The site on this HK97 gp10 family phage protein, from Hyphomicrobiales, posed a problem of mixed chemistry. Its helices and loops placed acidic and basic side chains beside small hydrophobic patches, so a binder had to cover nonpolar surface without stranding the nearby charges. All structures and binding effects here were predicted by computation, and none was measured.

Target sequence: MSQPTIRKFDQMIGLLHRGKFAEKCDDVLREAVETLEALPGEKGKAKITVEIEIAYQGGRVDVTPTVKSKLPEGDKFGATPFWTHEGGLSTQHPSQIDMFGGPRDATERLRDRA

Starting design, an 82-residue minibinder with two helices at the interface: MSKSERRKIIAIIILTTIMITLNTGTIQALEQLLEQLQQQARNNGGSEELEEEIRELEERIQEFRERREASIRRLEELIEKM

The predicted pose of the binder on its target:
């Protein structure tokens, strides 16, 4: 009894886990297309990463697949700037803190008035 | 329709066509596996485990056929927008 030989990458992908991997890839691609179509703008990006690990031992070949995606998010938070200060973070630029002295200098100046 | 909207629709058409092509390849590969399992069951009289594997594979093939059919309908809708 002869067995068919698989020589094409897409056939191999379709057979992984008896189609469960192909189903996951299809789900991921379908979600990406739906997300891009739903975007209000005229530009969008989705990333799909497929990784295939091939391990050989003694005439046996083990193929281990993974798939993941990064889709556009509806809510993005922009960067919030901080400056480093004394081992922590400050919302004020260090030169403003050091150079201007803060409220004490303003208050002392009014009282020191000549 | 603006040129930008047309370009987006064309891109979605292309991606949908790719999904259909991938589904077709998967269906073909799984149908070949199904034939092998069915021949094995005929030759050996089958077992509960083999018969269950055949049913599961038949269900998965049918799911891909339905997904492919839905994608073809979606493609037709997108083309009509052009």
């Amino acid at each position: 009894m002869s067995q068919p030989t698989i020589r094409k990458f897409d056939q191999m992908i379709g057979l992984l886990h008896r189609g469960k991997f192909a189903e996951k890839c299809d789900d991921v691609l379908r979600e990406a297309v739906e997300t891009l179509e739903a975007l209000p703008g005229e530009k969008g990006k989705a990333k799909i990463t497929v990784e295939i690990e091939i391990a050989y031992q003694g005439g046996r070949v083990d193929v281990t697949p993974t798939v993941k995606s990064k889709l556009p998010e509806g809510d993005k938070f922009g960067a919030t700037p901080f400056w480093t200060h004394e081992g922590g973070l400050s919302t004020q630029h260090p030169s403003q803190i050091d150079m201007f002295g803060g409220p004490r200098d303003a208050t002392e100046r009014l009282r020191d008035r000549a | 329709m603006s040129k930008s909207e047309r370009r987006k629709i064309i891109a979605i058409i292309i991606l949908t066509t790719i999904m259909i092509t991938l589904n077709t390849g998967t269906i073909q590969a799984l149908e070949q596996l199904l034939e092998q399992l069915q021949q094995q069951a005929r030759n050996n009289g089958g077992s509960e485990e083999l018969e269950e594997e055949i049913r599961e594979l038949e269900e998965r093939i049918q799911e891909f056929r339905e997904r492919r059919e839905a994608s073809i309908r979606r493609l037709e809708e997108l083309i009509e927008k052009m």

Each mutant was made from the best design so far and compared with it. Substituted residues always belonged to the binder.

## Mutant 1: Asn23Gln, Gln36Glu

In the first helix, Asn23 only grazed the target's Asp26 and Arg30, while Gln36 rested against its Pro4. Computed binding went up, and both substitutions were kept. Gln23 hydrogen-bonded to target Asp26, and Glu36 stayed on Pro4. Glutamine's extra methylene probably brought the amide within reach of the carboxylate, though neither change was tested alone.

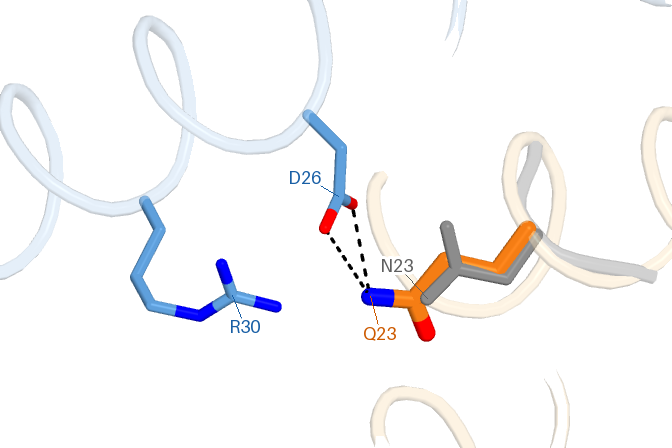
Asn23Gln near target Asp26 and Arg30, with the old side chain gray, the new one orange and the target's residues blue. These views use one predicted model apiece and draw its polar contacts as dashes; some don't hold up in repeat predictions, and the text doesn't count them.

## Mutant 2: Lys8Arg, Ile12Arg

Lys8 hydrogen-bonded to the backbone of target Leu36, Glu37 and Leu39, and Ile12 covered the target's Val33 and Glu37. The pair brought a large predicted loss and was discarded. Arg8 lost the backbone bonds, and Arg12 formed a salt bridge with Glu37 but left Val33. An exposed ion pair was probably poor compensation for both.

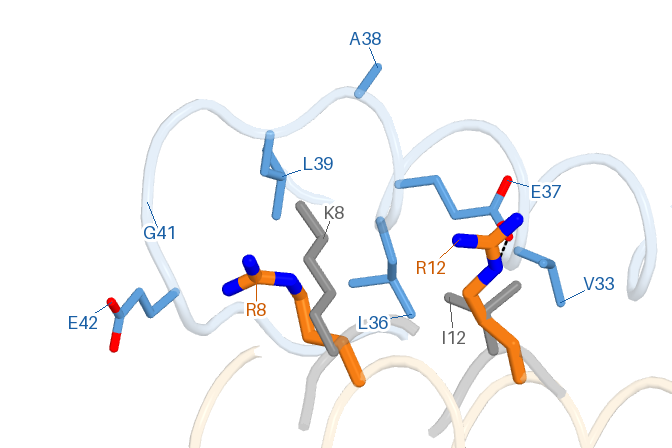
Lys8Arg and Ile12Arg beside target Val33, Leu36, Glu37, Leu39 and Glu42.

## Mutant 3: Lys8Val, Thr26Arg

Lys8 held the target backbone at the end of a helix, and Thr26 sat against target Gly14 and Ala22. This mutant was predicted to bind far worse and was dropped. No reliable complex emerged. Valine cannot donate side-chain hydrogen bonds, and arginine may have been too large for the threonine's space.

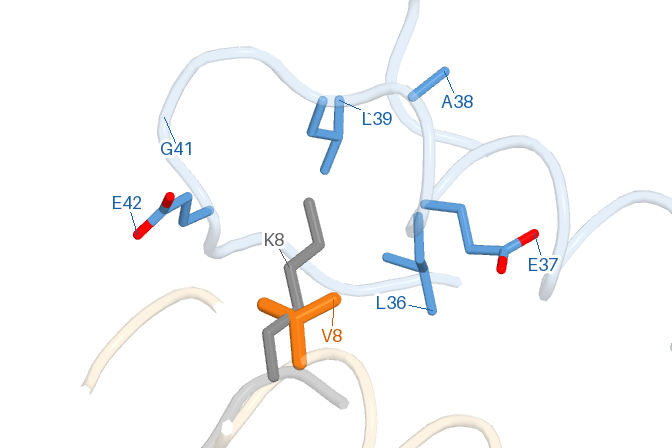
Lys8Val near target Leu36, Glu37 and Leu39.

## Mutant 4: Leu30Met, Arg67Tyr

Leu30 lay against the target's Arg18 and Gly19. Arg67, in the second helix, formed salt bridges with target Glu23, Asp26 and Asp27. Computed binding fell sharply, so neither change was kept. The binder's placement became uncertain. Removing a positive charge from that acidic cluster was a plausible cause, but methionine may have contributed.

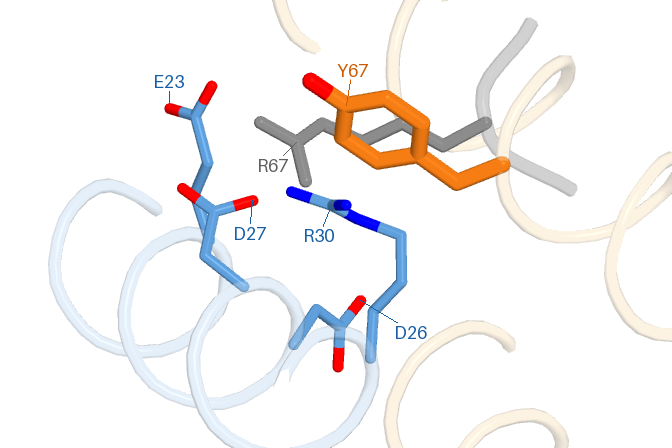
Arg67Tyr near target Glu23, Asp26, Asp27 and Arg30.

## Mutant 5: Glu53Asp, Glu63Met

Glu53 formed a salt bridge with target Arg18, whereas Glu63 sat near the like-charged target Glu23. The substitutions were predicted to be beneficial, and this became the best design so far. Asp53 kept the bridge and fitted against Arg18, while Met63 lay along Glu23. Trading repulsion for nonpolar contact probably helped, although the two effects were not separated.

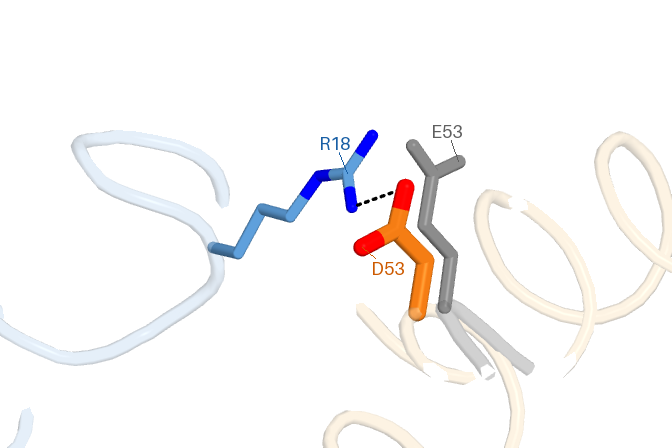
Glu53Asp beside target Arg18.

## Mutant 6: Leu30Met, Leu33Ile, Met63Tyr

Leu30 touched the target's Arg18 and Gly19, Leu33 its Leu15 and Arg18, and Met63 its Glu23. Together the changes were expected to hurt badly, and they were set aside. Tyr63 gained a hydrogen bond to Glu23, but Met30 and Ile33 both lost touch with Arg18. The shape of the leucines may have mattered for enclosing that arginine's aliphatic stem.

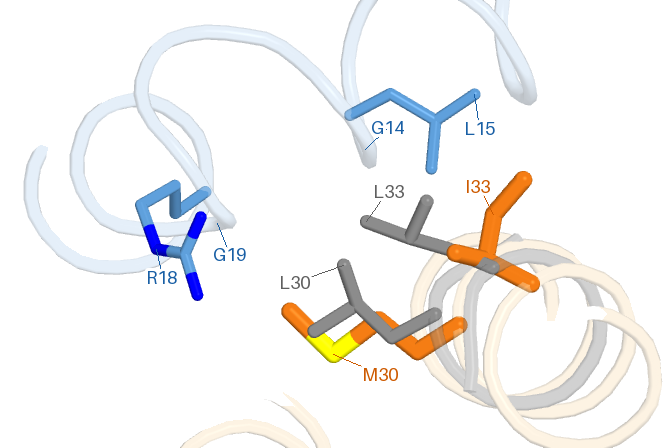
Leu30Met and Leu33Ile near target Leu15, Arg18 and Gly19.

## Mutant 7: Leu33Phe, Arg74Lys

Leu33 bridged the target's Leu15 and Arg18, and Arg74 paired with its Glu37. The predicted effect was about neutral, leaving the best design so far unchanged. Phe33 reached the same partners and Lys74 kept the salt bridge, so each apparently did its predecessor's job.

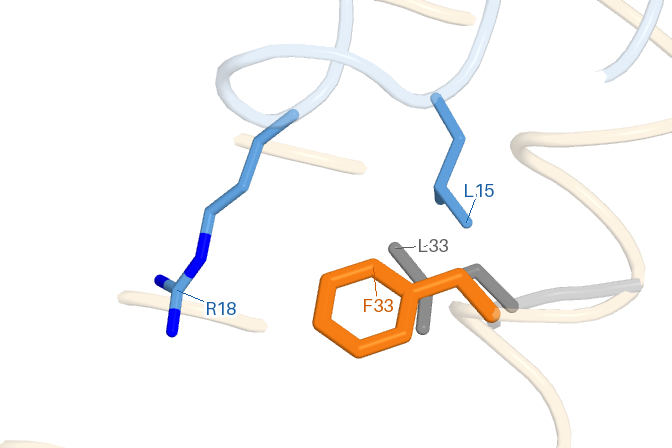
Leu33Phe beside target Leu15 and Arg18.

## Mutant 8: Met63Arg, Phe64Lys

Met63 contacted target Glu23, and Phe64 covered target Ala22, Glu23 and Asp26. A large predicted loss ruled this mutant out. The modelled complex was too uncertain to interpret. Positive charges might seem suited to these acids, but they replaced nonpolar packing and may have repelled the binder's own Arg60 and Arg67.

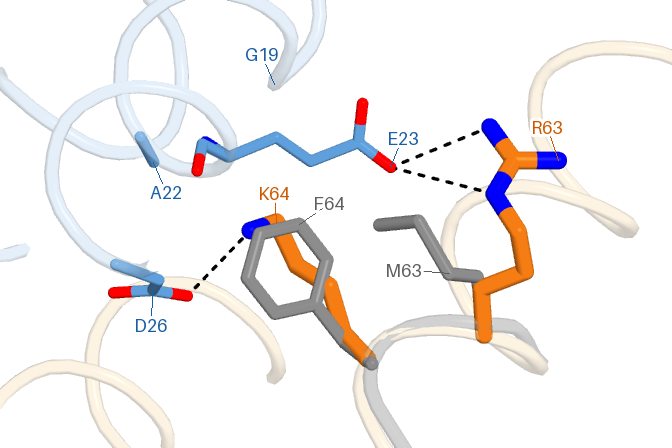
Phe64Lys and Met63Arg near target Ala22, Glu23 and Asp26.

## Mutant 9: Gln23His, Leu33Trp

Gln23 hydrogen-bonded to the target's Asp26, while Leu33 met its Leu15 and Arg18. Computed binding went down, and the pair was not retained. His23 and Trp33 preserved those contacts, but binder Leu30 slipped off Arg18. The bulky indole may have displaced its neighbour, although histidine could not be excluded as the cause.

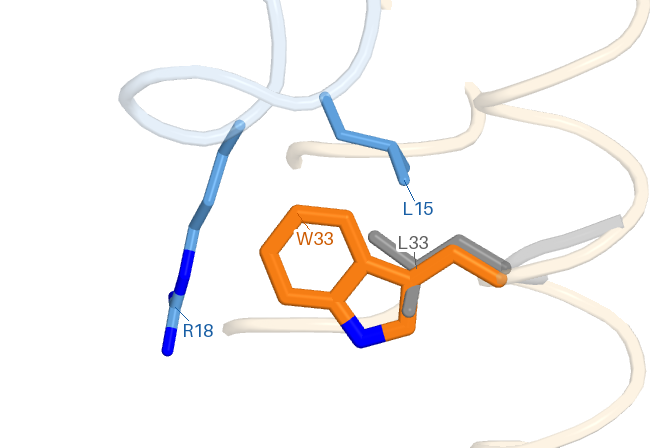
Leu33Trp beside target Leu15 and Arg18.

## Mutant 10: Arg60Ala, Phe64Tyr

Arg60 hydrogen-bonded to the backbone of target Arg18, lay across Gly19 and Lys20, and formed a salt bridge with Glu23. Phe64 covered target Ala22, Glu23 and Asp26. The changes were predicted to be strongly deleterious and were abandoned. No dependable binding arrangement was found. Alanine may have left the target loop uncovered, or the tyrosine hydroxyl may have been hard to bury.

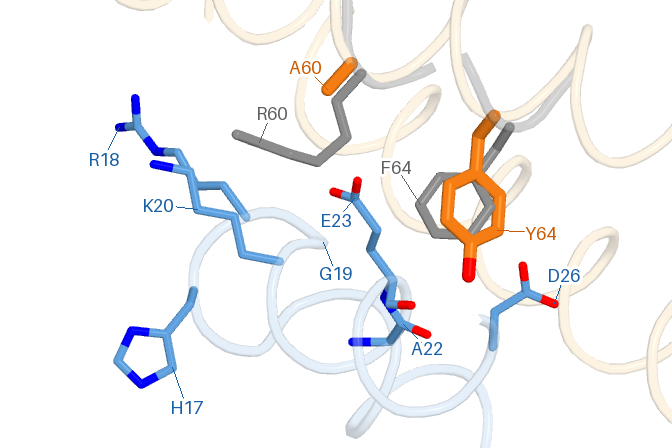
Phe64Tyr and Arg60Ala near target Arg18, Gly19, Lys20, Ala22, Glu23 and Asp26.

## Mutant 11: Met19Gln, Arg60Lys, Arg74Lys

Met19 rested on target Leu29 and Arg30, Arg60 linked the target's Arg18 loop to its Glu23, and Arg74 paired with target Glu37. Computed binding hardly moved, and nothing was carried forward. Gln19 added hydrogen bonds to target Asp26, and both lysines kept their salt bridges, but Lys60 left the loop. Gains and losses may have cancelled.

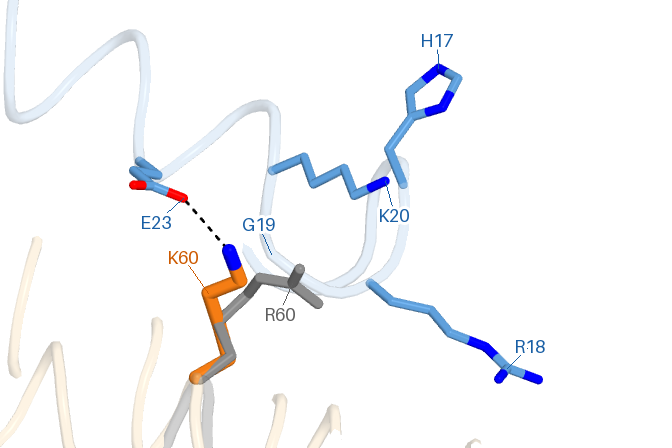
Arg60Lys near target Arg18, Gly19, Lys20 and Glu23.

## Mutant 12: Ser4Ala, Glu36Gln, Asn43Glu

Ser4 touched the target's Glu42 and Glu36 its Pro4, while Asn43 had no lasting partner. The mutant was predicted to bind about equally well and was not adopted. The contacts stayed the same, suggesting that these peripheral positions were tolerant. Restoring Gln36 without evident cost also hinted that Gln23 mattered more in mutant 1.

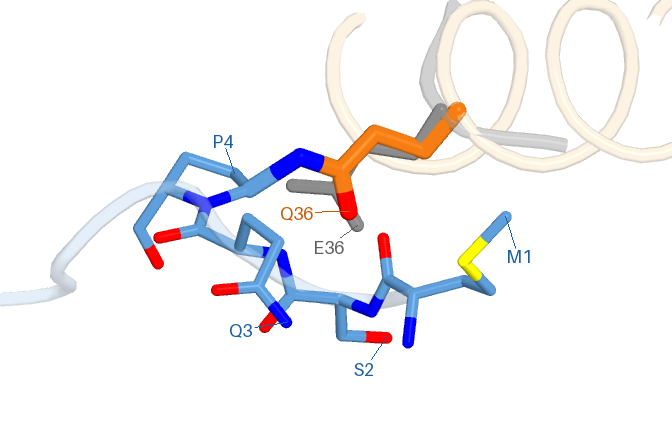
Glu36Gln beside target Met1, Ser2, Gln3 and Pro4.

## Mutant 13: Ser4Ala, Ile12Leu, Arg60Met

Ser4 met target Glu42, Ile12 covered target Val33 and Glu37, and Arg60 spanned the target's Arg18 loop and Glu23. There was no clear predicted gain or loss, so the best design so far stood. Ala4 stayed on Glu42, and Leu12 touched only Glu37. Met60 gave up the polar bonds but still covered Gly19 and Lys20, perhaps compensating by removing repulsion with that lysine.

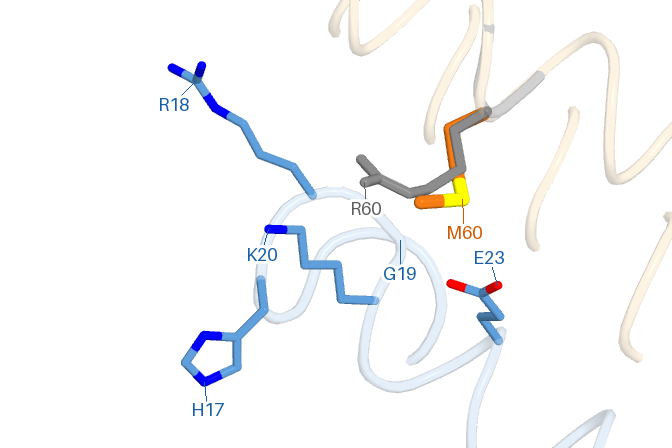
Arg60Met near target Arg18, Gly19, Lys20 and Glu23.

## Mutant 14: Leu33Phe, Arg60Trp

Leu33 and Arg60 both touched target Arg18, with Leu33 also on the target's Leu15 and Arg60 on its Gly19, Lys20 and Glu23. Computed binding dropped steeply, and the mutant was rejected. Trp60 lay against Arg18 and Lys20 without polar bonds, Phe33 lost Arg18, and binder Leu30 lost both Arg18 and Gly19. Since Phe33 had been tolerated in mutant 7, the likelier cause was tryptophan crowding the loop.

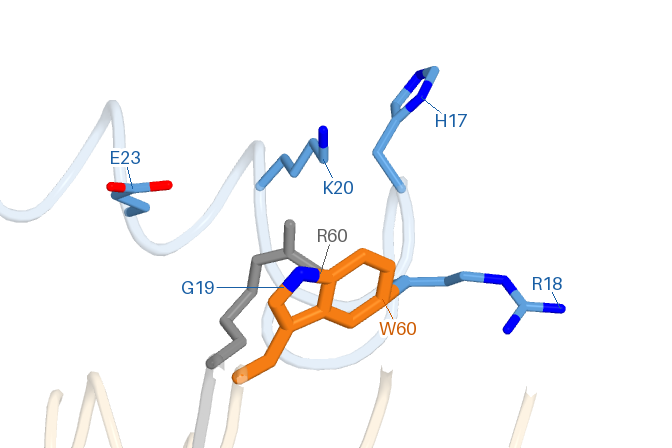
Arg60Trp near target Arg18, Gly19, Lys20 and Glu23.

## Mutant 15: Lys8Arg, Leu22Tyr

Lys8 bonded to the backbone of target Leu36, Glu37 and Leu39, and Leu22 touched target Cys25. The pair was predicted to bind much worse and went no further. Yet Arg8 kept those bonds and added one to target Gly41, while Tyr22 hydrogen-bonded to the backbone of target Ala22. Binder Thr26 lost target Gly14, but the contacts did not explain so large a decline.

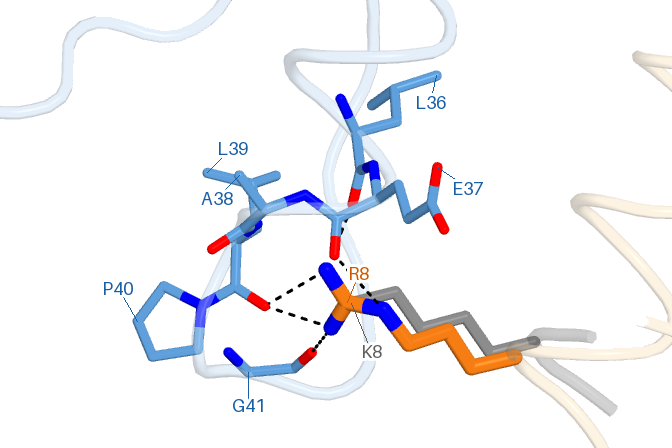
Lys8Arg beside target Leu36, Glu37, Leu39 and Gly41.

## Mutant 16: Leu30Asp, Arg74Lys

Leu30 sat against the target's Arg18 and Gly19, and Arg74 paired with its Glu37. The result was a severe predicted loss, and both changes were dropped. The binder could not be placed with confidence. Lys74 had appeared in neutral mutants, which pointed to Asp30. Even beside an arginine, this position probably needed nonpolar bulk more than an opposite charge.

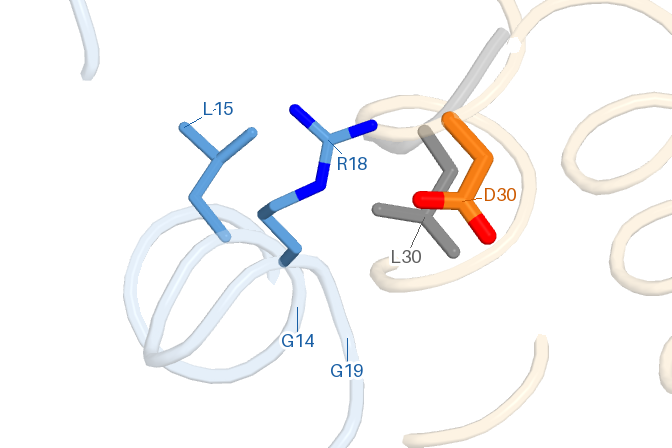
Leu30Asp near target Gly14, Leu15, Arg18 and Gly19.

## Mutant 17: Arg60Met, Met63Leu

Arg60 engaged the target's Arg18 loop and Glu23, which Met63 also touched. These substitutions were expected neither to help nor to hurt appreciably, and were not kept. Met60 covered target Gly19, Lys20 and Glu23, and Leu63 stayed on Glu23. As in mutant 13, a slender nonpolar chain seemed able to stand in for arginine.

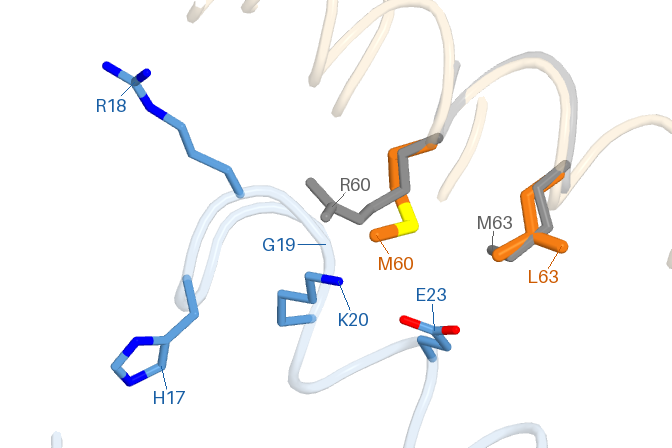
Arg60Met and Met63Leu near target Gly19, Lys20 and Glu23.

## Mutant 18: Ile12Leu, Thr16Val, Leu33Phe

Ile12 covered the target's Val33 and Glu37, Thr16 only brushed that valine, and Leu33 met target Leu15 and Arg18. The combination gave a predicted gain and was kept. Val16 now settled against Val33, Leu12 and Phe33 retained their predecessors' partners, and binder Leu22 gained target Ile13 and Asp26. Replacing a hydroxyl with a methyl plausibly suited the hydrophobic patch. Leu12 and Phe33 had each appeared in a neutral mutant, but Val16 was never tested alone.

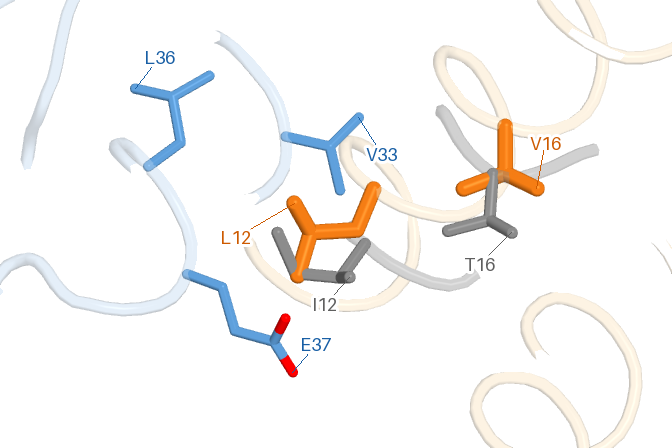
Ile12Leu and Thr16Val near target Val33, Leu36 and Glu37.

## The final design

Mutant 18 was the best overall, carrying Ile12Leu, Thr16Val, Asn23Gln, Leu33Phe, Gln36Glu, Glu53Asp and Glu63Met. It was predicted to bind far better than the starting design, with a confidently modelled interface.

Final sequence: MSKSERRKIIALIILVTIMITLQTGTIQALEQFLEELQQQARNNGGSEELEEDIRELEERIQMFRERREASIRRLEELIEKM

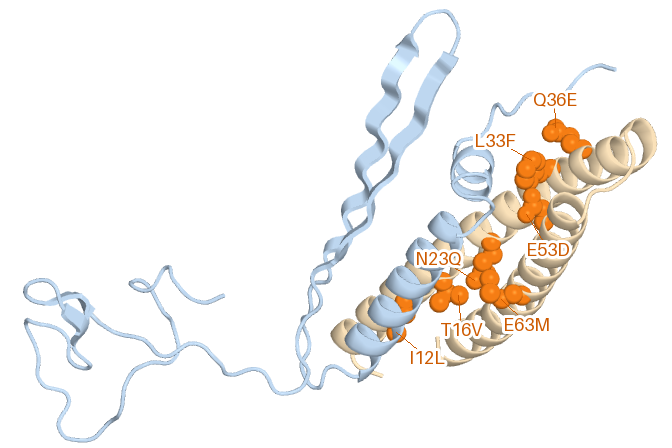
The whole final complex, with the target pale blue, the binder pale orange and the side chains that differ from the start as orange spheres.

## What this target wants

Along the binder's first helix, the predictions favored Lys8 against the target backbone at Leu36, Glu37 and Leu39, and aliphatic residues at positions 12, 15 and 16 over target Val33. They favored a hydrogen-bonding glutamine at 23 for target Asp26, a small residue at 26, leucine at 30, and leucine or phenylalanine at 33 around target Leu15 and Arg18.

On the second helix, they favored an acid at 53 for target Arg18, a long, slender side chain at 60, methionine or leucine at 63, and phenylalanine at 64. Arg67 served the target's acidic cluster, and either arginine or lysine at 74 paired with target Glu37.

Because substitutions came in groups, the warnings were less certain for any single residue. The predictions argued against replacing Lys8, Leu30 or Arg67, placing tryptophan beside the target's Arg18 loop, and putting charges into the nonpolar contacts at 12, 30 or 64. Added hydrogen bonds and salt bridges did not rescue mutants that disturbed the surrounding fit.